# Nanobody mutations against a helix-turn-helix protein

The target is a helix-turn-helix type 11 domain-containing protein from Thermoprotei: MSERKTAKEIILEVLKKEKRPLSPKEIQKITGLNYNTIRGRLQDLKKAGLVVRTEKGWLYKEYAK

The starting nanobody, numbered sequentially along its chain, is: EVQLQASGGGFVQPGGSLRLSCAASGYTEGYHFMGWFRQAPGKEREFVSAIFKRGPDLTYYADSVKGRFTISRDNSKNTVYLQMNSLRAEDTATYYCAPLPVDYLLDGDVEIKYWGQGTQVTVSS

A model of the two together, with the target as the first chain:
Amino acid sequence: MSERKTAKEIILEVLKKEKRPLSPKEIQKITGLNYNTIRGRLQDLKKAGLVVRTEKGWLYKEYAK
Amino acid sequence: EVQLQASGGGFVQPGGSLRLSCAASGYTEGYHFMGWFRQAPGKEREFVSAIFKRGPDLTYYADSVKGRFTISRDNSKNTVYLQMNSLRAEDTATYYCAPLPVDYLLDGDVEIKYWGQGTQVTVSS
């Protein structure tokens, strides 16, 4: 029953749990994911409407209001 | 180098509970998770649960233990715990903790390099 995760899924879950904007470097420090991978996946998540870019970093869309 | 001490095992009746502890020491750059694994006689080690070492309390569980086991951490003690409830005979195994790189979650084929000594959990009717 092992379940593989994508980098995109891990990043989204981190943003959901932290409930505050995070920079790509902060996400890297938390997860150990490759920095360029993080930046690419954040753009994918933005295009999917799940995260927004703010002055303070990236934020899960449900907390951006 | 990394040293890992799993403890808290014992004998328990079905339906009972145990709490395992894993104290880690040493340097583990690049290992952002701690995981619990178990190995029953004649079987391969299998994943049980994992938790981020820092940041959010993100947790992962094998389907066989979801709802019964809870992983947690106390970063002030550099310790991870596994609360095991509603234990069954099939939970009998040696339990190990190990530091995990994120690649383990991405691929599942990543070899785990650092293992501590395990702690025996025996669930006997």

The site spans the target's N-terminal loop, a helix running from Ala7 to Glu18, and a helix end and adjoining loop from Gln28 to Leu33. Initially, the nanobody's CDR1 meets the Lys29–Gly32 stretch, CDR2 lies across both helices, and CDR3 follows the N-terminal loop.

Every structure and effect on binding described here comes from computation, not experiment. Each step mutates the parent sequence, meaning the best design so far.

## Step 1: L58R

Judge the L58R variant: does predicted binding drop?

Result: Yes, sharply. In CDR2, Leu58 rests against the target's Glu13, Val14 and Lys17. The arginine variant cannot be placed reliably, so its contacts are unknown. A positive charge might suit Glu13, but probably fits poorly beside Val14 and Lys17. Leu58 stays.

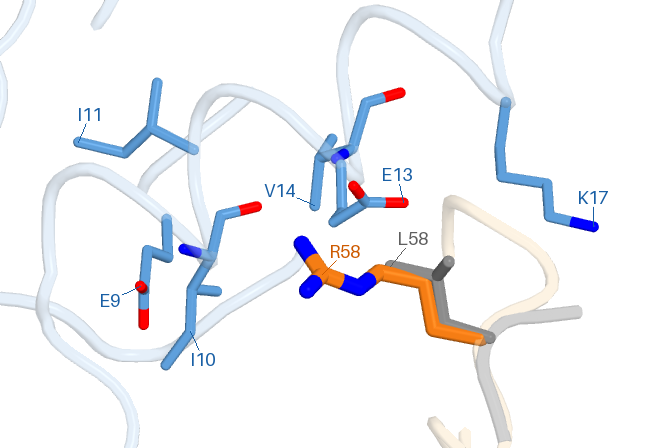
L58R overlaid on the parent's pose near target Glu13, Val14 and Lys17, with the old side chain gray, the new one orange and the target's residues blue. Throughout, dashed lines are the polar contacts of just the one model drawn; the text follows the consensus of the predictions, so the two can differ.

## Step 2: H32Y

Does the H32Y variant hold the target more tightly in the model?

Result: Seemingly not; its grip loosens. His32, in CDR1, hydrogen-bonds to the backbone of target Lys29 and touches Ile30, Thr31 and Gly32. Tyrosine keeps only Thr31 and Gly32. A new hydrogen bond from framework Tyr60 to target Glu13 apparently cannot compensate, and His32 stays.

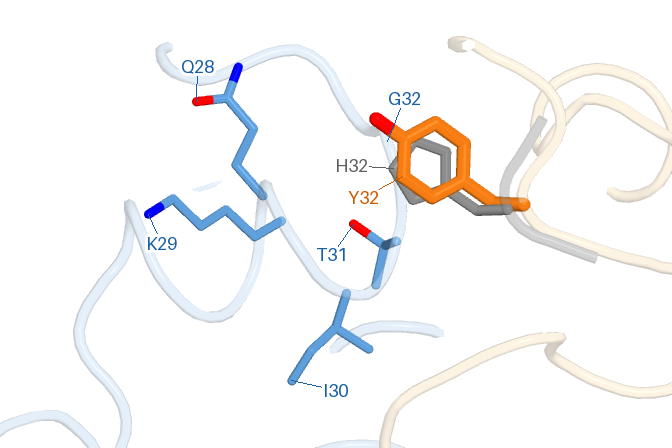
H32Y beside target residues Gln28 to Gly32.

## Step 3: F52L + L106W

Does F52L + L106W tend to improve or spoil predicted binding?

Result: It tends to spoil it. Phe52 in CDR2 covers the target's Val14, Ile30 and Thr31, while Leu106 in CDR3 touches Thr6. One side chain shrinks, the other grows, and the model finds no dependable arrangement. This step cannot separate their effects, and neither is kept.

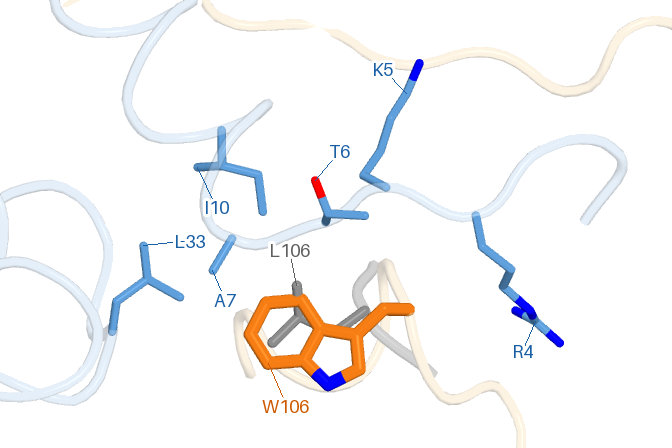
L106W near target Thr6, Ala7 and Leu33.

## Step 4: L105F

Would L105F be a setback for modelled binding?

Result: No, a large advance. In CDR3, Leu105 makes a backbone-to-backbone hydrogen bond with target Lys5 and touches Ile10. Phenylalanine keeps the bond but leans on Lys5 instead, plausibly because a flat ring suits lysine's hydrocarbon stem. The binder's Tyr60 also gains contact and a hydrogen bond with target Glu13, and Leu106 reaches Ala7. L105F joins the parent sequence.

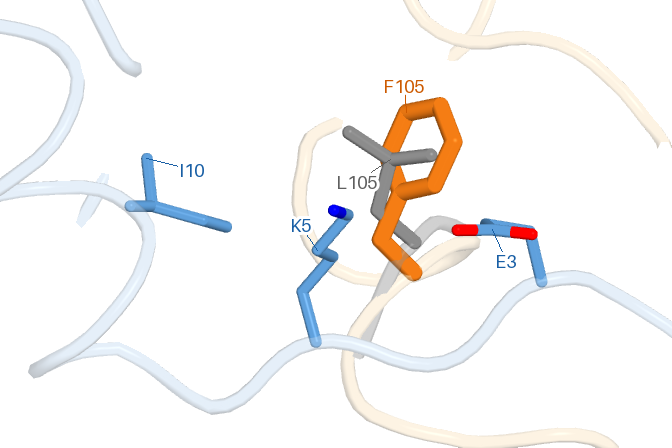
L105F with target Glu3, Lys5 and Ile10.

## Step 5: L58V

Consider L58V: is binding expected to fall?

Result: Yes, it falls. Leu58 now touches the target's Glu13 and Val14. The shorter valine touches Glu13 and Lys17, and the binder's Tyr60 stops resting against Glu13. Nonpolar character alone seems insufficient without leucine's reach, so Leu58 stays.

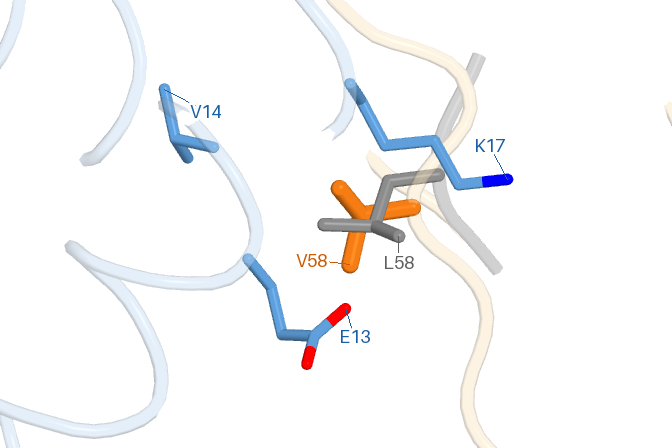
L58V against target Glu13, Val14 and Lys17.

## Step 6: L58K + G108D

Does L58K + G108D tighten the predicted grip?

Result: Seemingly not; it loosens greatly. Leu58 lies on the target's Glu13 and Val14, whereas Gly108 in CDR3 only grazes Arg4. With both charged, the complex has no trustworthy pose. The loss echoes L58R, but the aspartate may contribute too. Both are discarded.

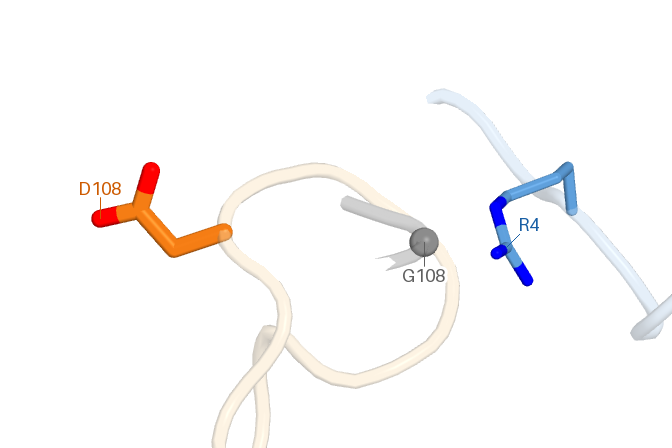
G108D near target Arg4, overlaid on the parent's pose.

## Step 7: F52L

Is F52L alone predicted to help or harm binding?

Result: It tends to help. Phenylalanine touches the target's Val14, Ile30 and Thr31, leucine only Ile30, and the binder's Tyr60 loses its hold on Glu13. These losses do not explain the gain; perhaps the smaller side chain seats more comfortably. F52L joins the parent sequence. Trp106 now looks the likelier trouble in step 3, although that parent differed.

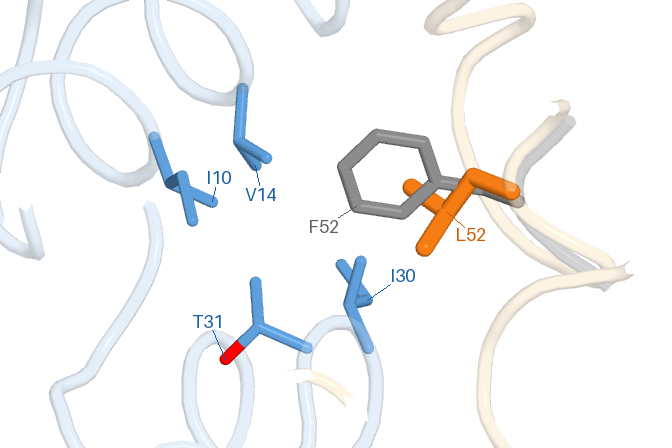
F52L among target Ile10, Val14, Ile30 and Thr31.

## Step 8: H32Y

Would H32Y set predicted binding back in this new parent sequence?

Result: Yes, binding worsens. Tyrosine now touches the whole target stretch from Lys29 to Gly32, yet again lacks histidine's hydrogen bond to the Lys29 backbone. Broad contact apparently cannot replace a well-placed polar bond. His32 stays.

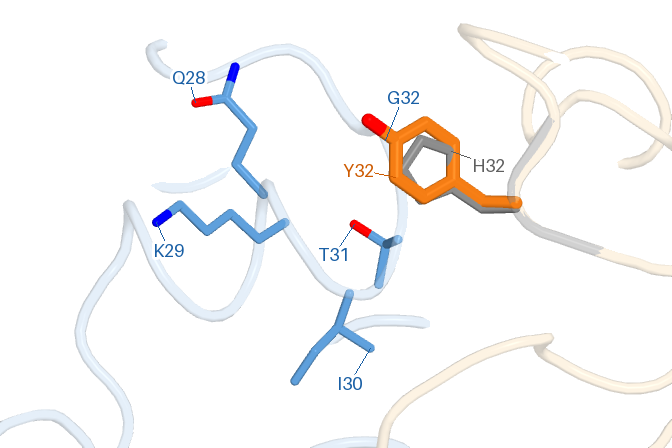
H32Y alongside target residues Gln28 to Gly32.

## Step 9: F105Q

Judge F105Q: does computed binding drop?

Result: Yes, steeply. Glutamine preserves the backbone hydrogen bond with target Lys5 but loses the ring's snug contact with that residue. This suggests that the bond needs support from a nonpolar side chain. Phe105 stays.

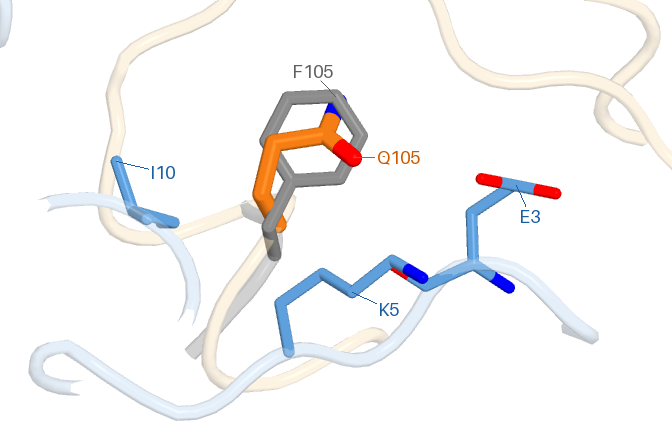
F105Q near target Glu3, Lys5 and Ile10.

## Step 10: H32R

Is the H32R variant expected to hold on more tightly?

Result: Seemingly not; its grip weakens. Like histidine, arginine bonds to the target's Lys29 backbone and touches Ile30, Thr31 and Gly32, so the contacts leave the loss unexplained. Its flexibility, or its charge near Lys29, may carry a cost. His32 stays.

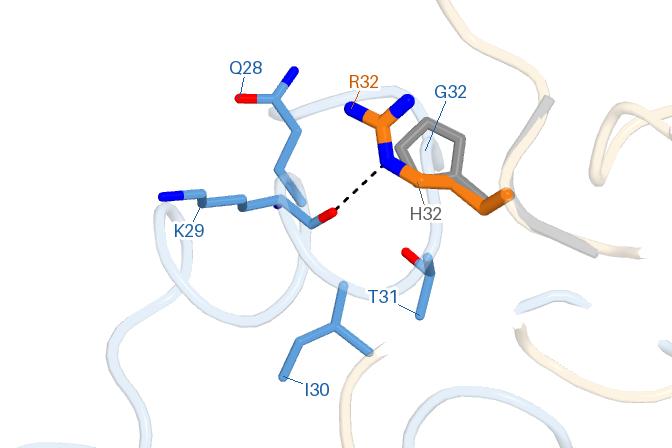
H32R beside target residues Gln28 to Gly32.

## Step 11: T28P + D107R

Does T28P + D107R improve or spoil modelled binding?

Result: It tends to improve it. Position 28 in CDR1 makes no lasting target contact as either residue, and position 107 in CDR3 merely brushes target Arg4 before and after. The binder's Leu106, however, gains contact with target Leu33. An indirect effect on loop shape is plausible, but neither mutation can be credited alone. Both join the parent sequence.

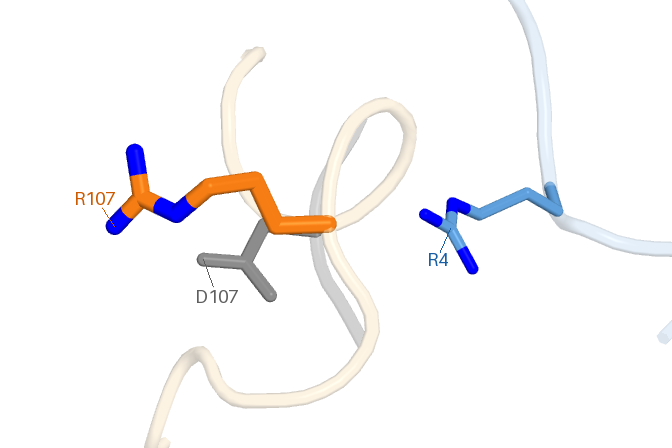
D107R near target Arg4.

## Step 12: R54L

Would R54L move predicted binding backward?

Result: No, it is more like standing still. Arg54 in CDR2 lies against target Lys29, bringing two positive charges close. Leucine removes that repulsion but only skims Lys29 and Ile30, so relief and lost contact may cancel. The parent sequence keeps Arg54.

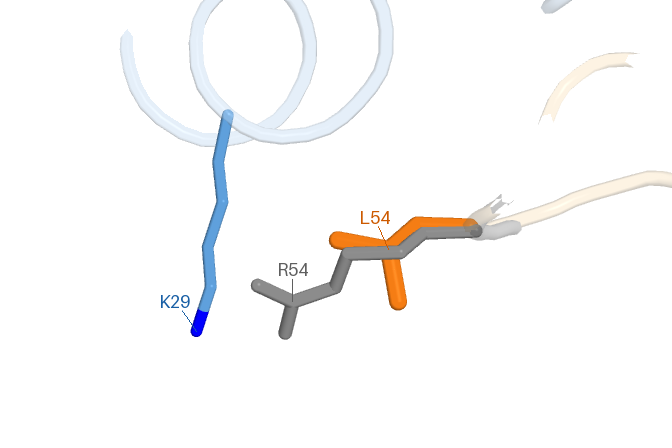
R54L next to target Lys29.

## Step 13: L106Y

Consider L106Y: does predicted binding decline?

Result: Yes, severely. Leu106 nestles among the target's Thr6, Ala7 and Leu33, while tyrosine retains only Thr6. The binder's Val102 gains target Thr31, but Tyr104 loses Glu3. This largely nonpolar nook probably cannot accommodate a bulky ring. Leu106 stays.

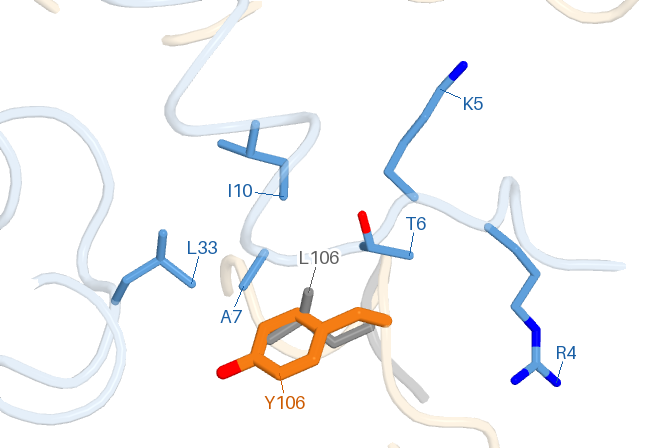
L106Y near target Thr6, Ala7 and Leu33.

## Step 14: P56Y + L106R

Does P56Y + L106R give a firmer hold in the model?

Result: Seemingly not; the hold is far weaker. Pro56 in CDR2 sits against the target's Val14, Lys17, Glu18 and Ile30, and Leu106 against Thr6, Ala7 and Leu33. The variant has no reliable placement. Either larger side chain could disrupt a close fit, and neither is kept.

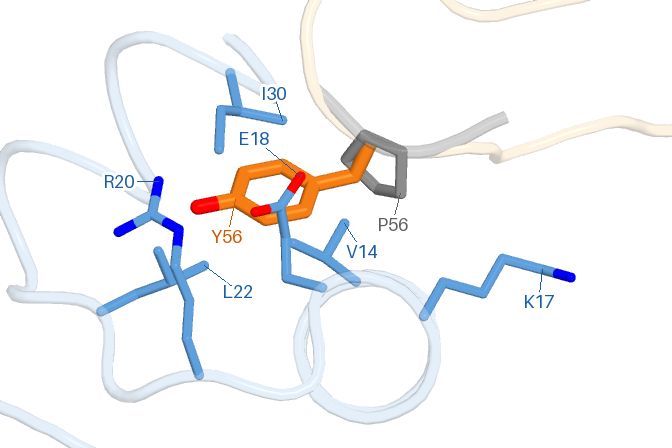
P56Y overlaid on the parent's pose near target Val14, Lys17, Glu18 and Ile30.

## Step 15: F105I

Is F105I expected to strengthen or weaken binding?

Result: It tends to weaken it. In this parent, Phe105 touches both Glu3 and Lys5 of the target. Isoleucine keeps the Lys5 contact and backbone bond, but both it and neighboring Tyr104 lose Glu3. Although Arg107 gains a backbone hydrogen bond to target Arg4, the ring's breadth seems to matter more. Phe105 stays.

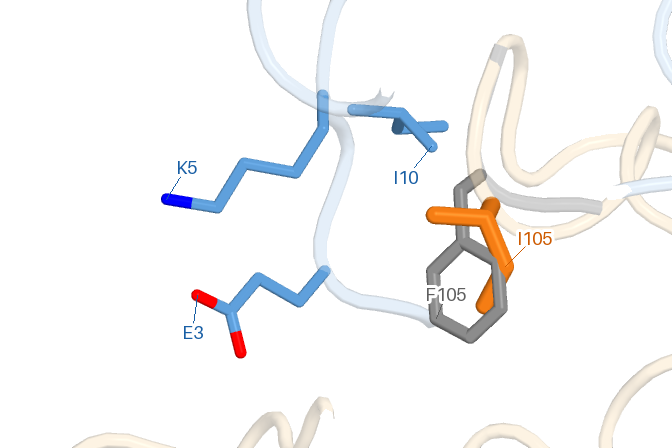
F105I with target Glu3, Lys5 and Ile10.

## Step 16: F105N

Would F105N be a setback for computed binding?

Result: Yes, a large one. Asparagine keeps only the backbone bond with target Lys5. The binder's Phe47 and Tyr104 lose target Glu3, and Leu106 loses Leu33, though Arg107 gains a backbone bond to Arg4. As with glutamine, a polar amide appears a poor substitute for the ring. Phe105 stays.

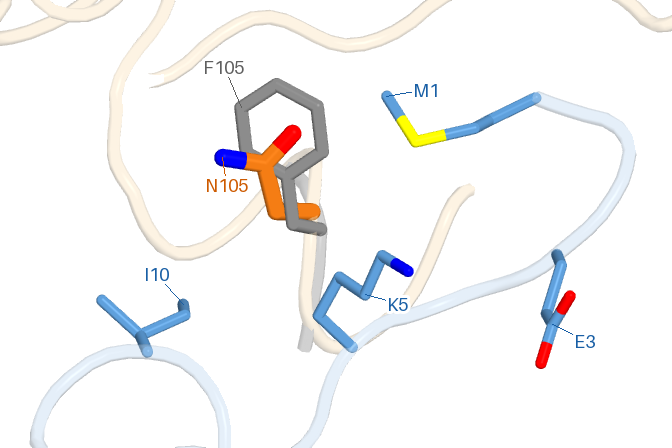
F105N near target Met1, Glu3, Lys5 and Ile10.

## Step 17: H32L + L58K

Judge H32L + L58K: does predicted binding drop?

Result: Yes, greatly. In the parent sequence, His32 bonds to the target's Lys29 backbone and touches Thr31 and Gly32, while Leu58 meets Glu13 and Lys17. The variant's pose is uncertain. Leucine's side chain cannot hydrogen-bond, and lysine would bring a like charge near Lys17, so either could be responsible. Both are discarded.

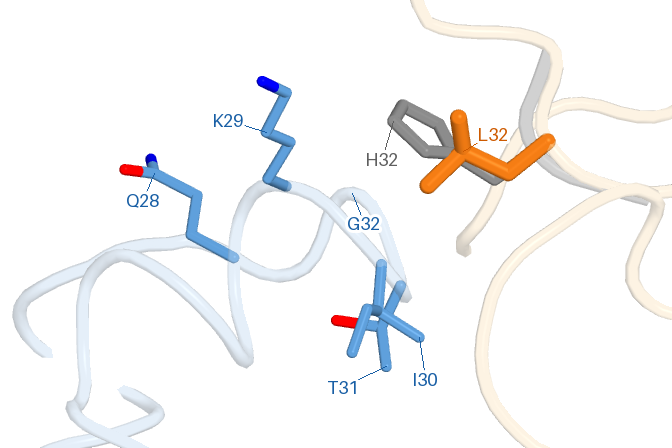
H32L overlaid on the parent's pose beside target residues Gln28 to Gly32.

## Step 18: L106N

Does the L106N variant grip more tightly in the model?

Result: Seemingly not; it loosens drastically. Asparagine is close to leucine in size but polar, and no convincing complex emerges. Leucine's place among the target's Thr6, Ala7 and Leu33 thus seems to require nonpolar character as well as fit. Leu106 stays.

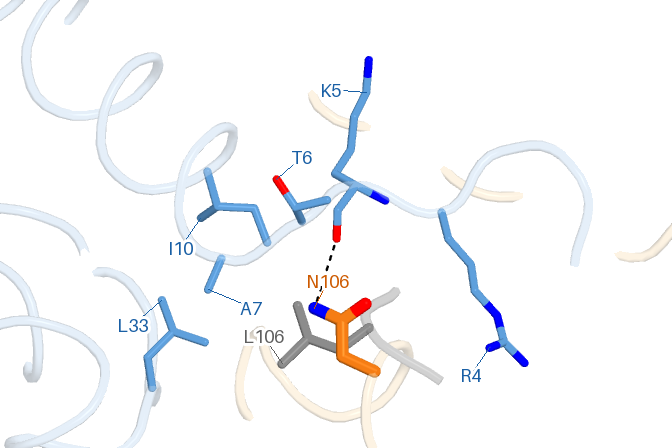
L106N near target Thr6, Ala7 and Leu33.

## Step 19: L52Y

Does L52Y tend to improve or spoil predicted binding?

Result: It tends to spoil it badly. Leu52 rests on target Ile30, whereas the tyrosine variant cannot be positioned with confidence. Since leucine also outperforms phenylalanine, space here is probably limited, and a hydroxyl may be unwelcome on this nonpolar surface. Leu52 stays.

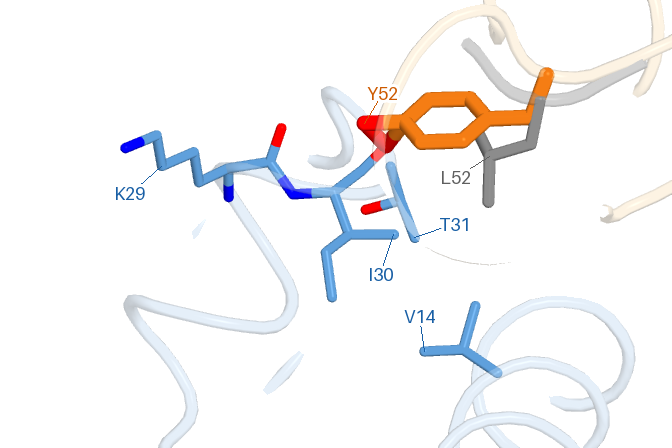
L52Y near target Val14, Lys29, Ile30 and Thr31.

## The final design

The best design carries T28P + F52L + L105F + D107R. It is predicted to bind far better than the start, with a confidently modelled interface.

Its sequence is: EVQLQASGGGFVQPGGSLRLSCAASGYPEGYHFMGWFRQAPGKEREFVSAILKRGPDLTYYADSVKGRFTISRDNSKNTVYLQMNSLRAEDTATYYCAPLPVDYFLRGDVEIKYWGQGTQVTVSS

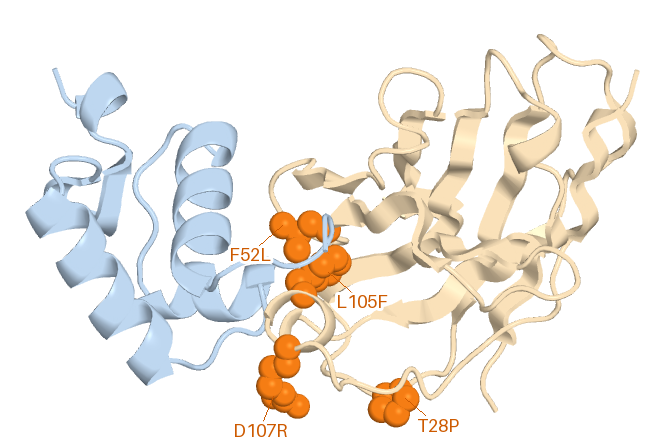
The final complex, with the target pale blue, the binder pale orange and the side chains that differ from the start as orange spheres.

## What this target wants

Along the target's N-terminal loop, the predictions favor an aromatic ring at binder position 105, lying against Glu3 and Lys5 and backed by a backbone hydrogen bond. Aliphatic residues do less well there, and polar amides far worse. Position 106 favors leucine against Thr6, Ala7 and Leu33; avoid bulky rings and polar groups.

On the helices, the predictions favor leucine at 52 over aromatic residues, and leucine at 58 over shorter or positively charged ones. Pro56 makes broad contact but is never tested alone. At 32, they favor histidine bonded to the target's Lys29 backbone, which neither tyrosine nor arginine matches.

Position 54 accepts arginine or leucine about equally, while Pro28 and Arg107 are supported only as a pair. Overall, the predictions favor closely fitted nonpolar side chains anchored by hydrogen bonds to the target's backbone.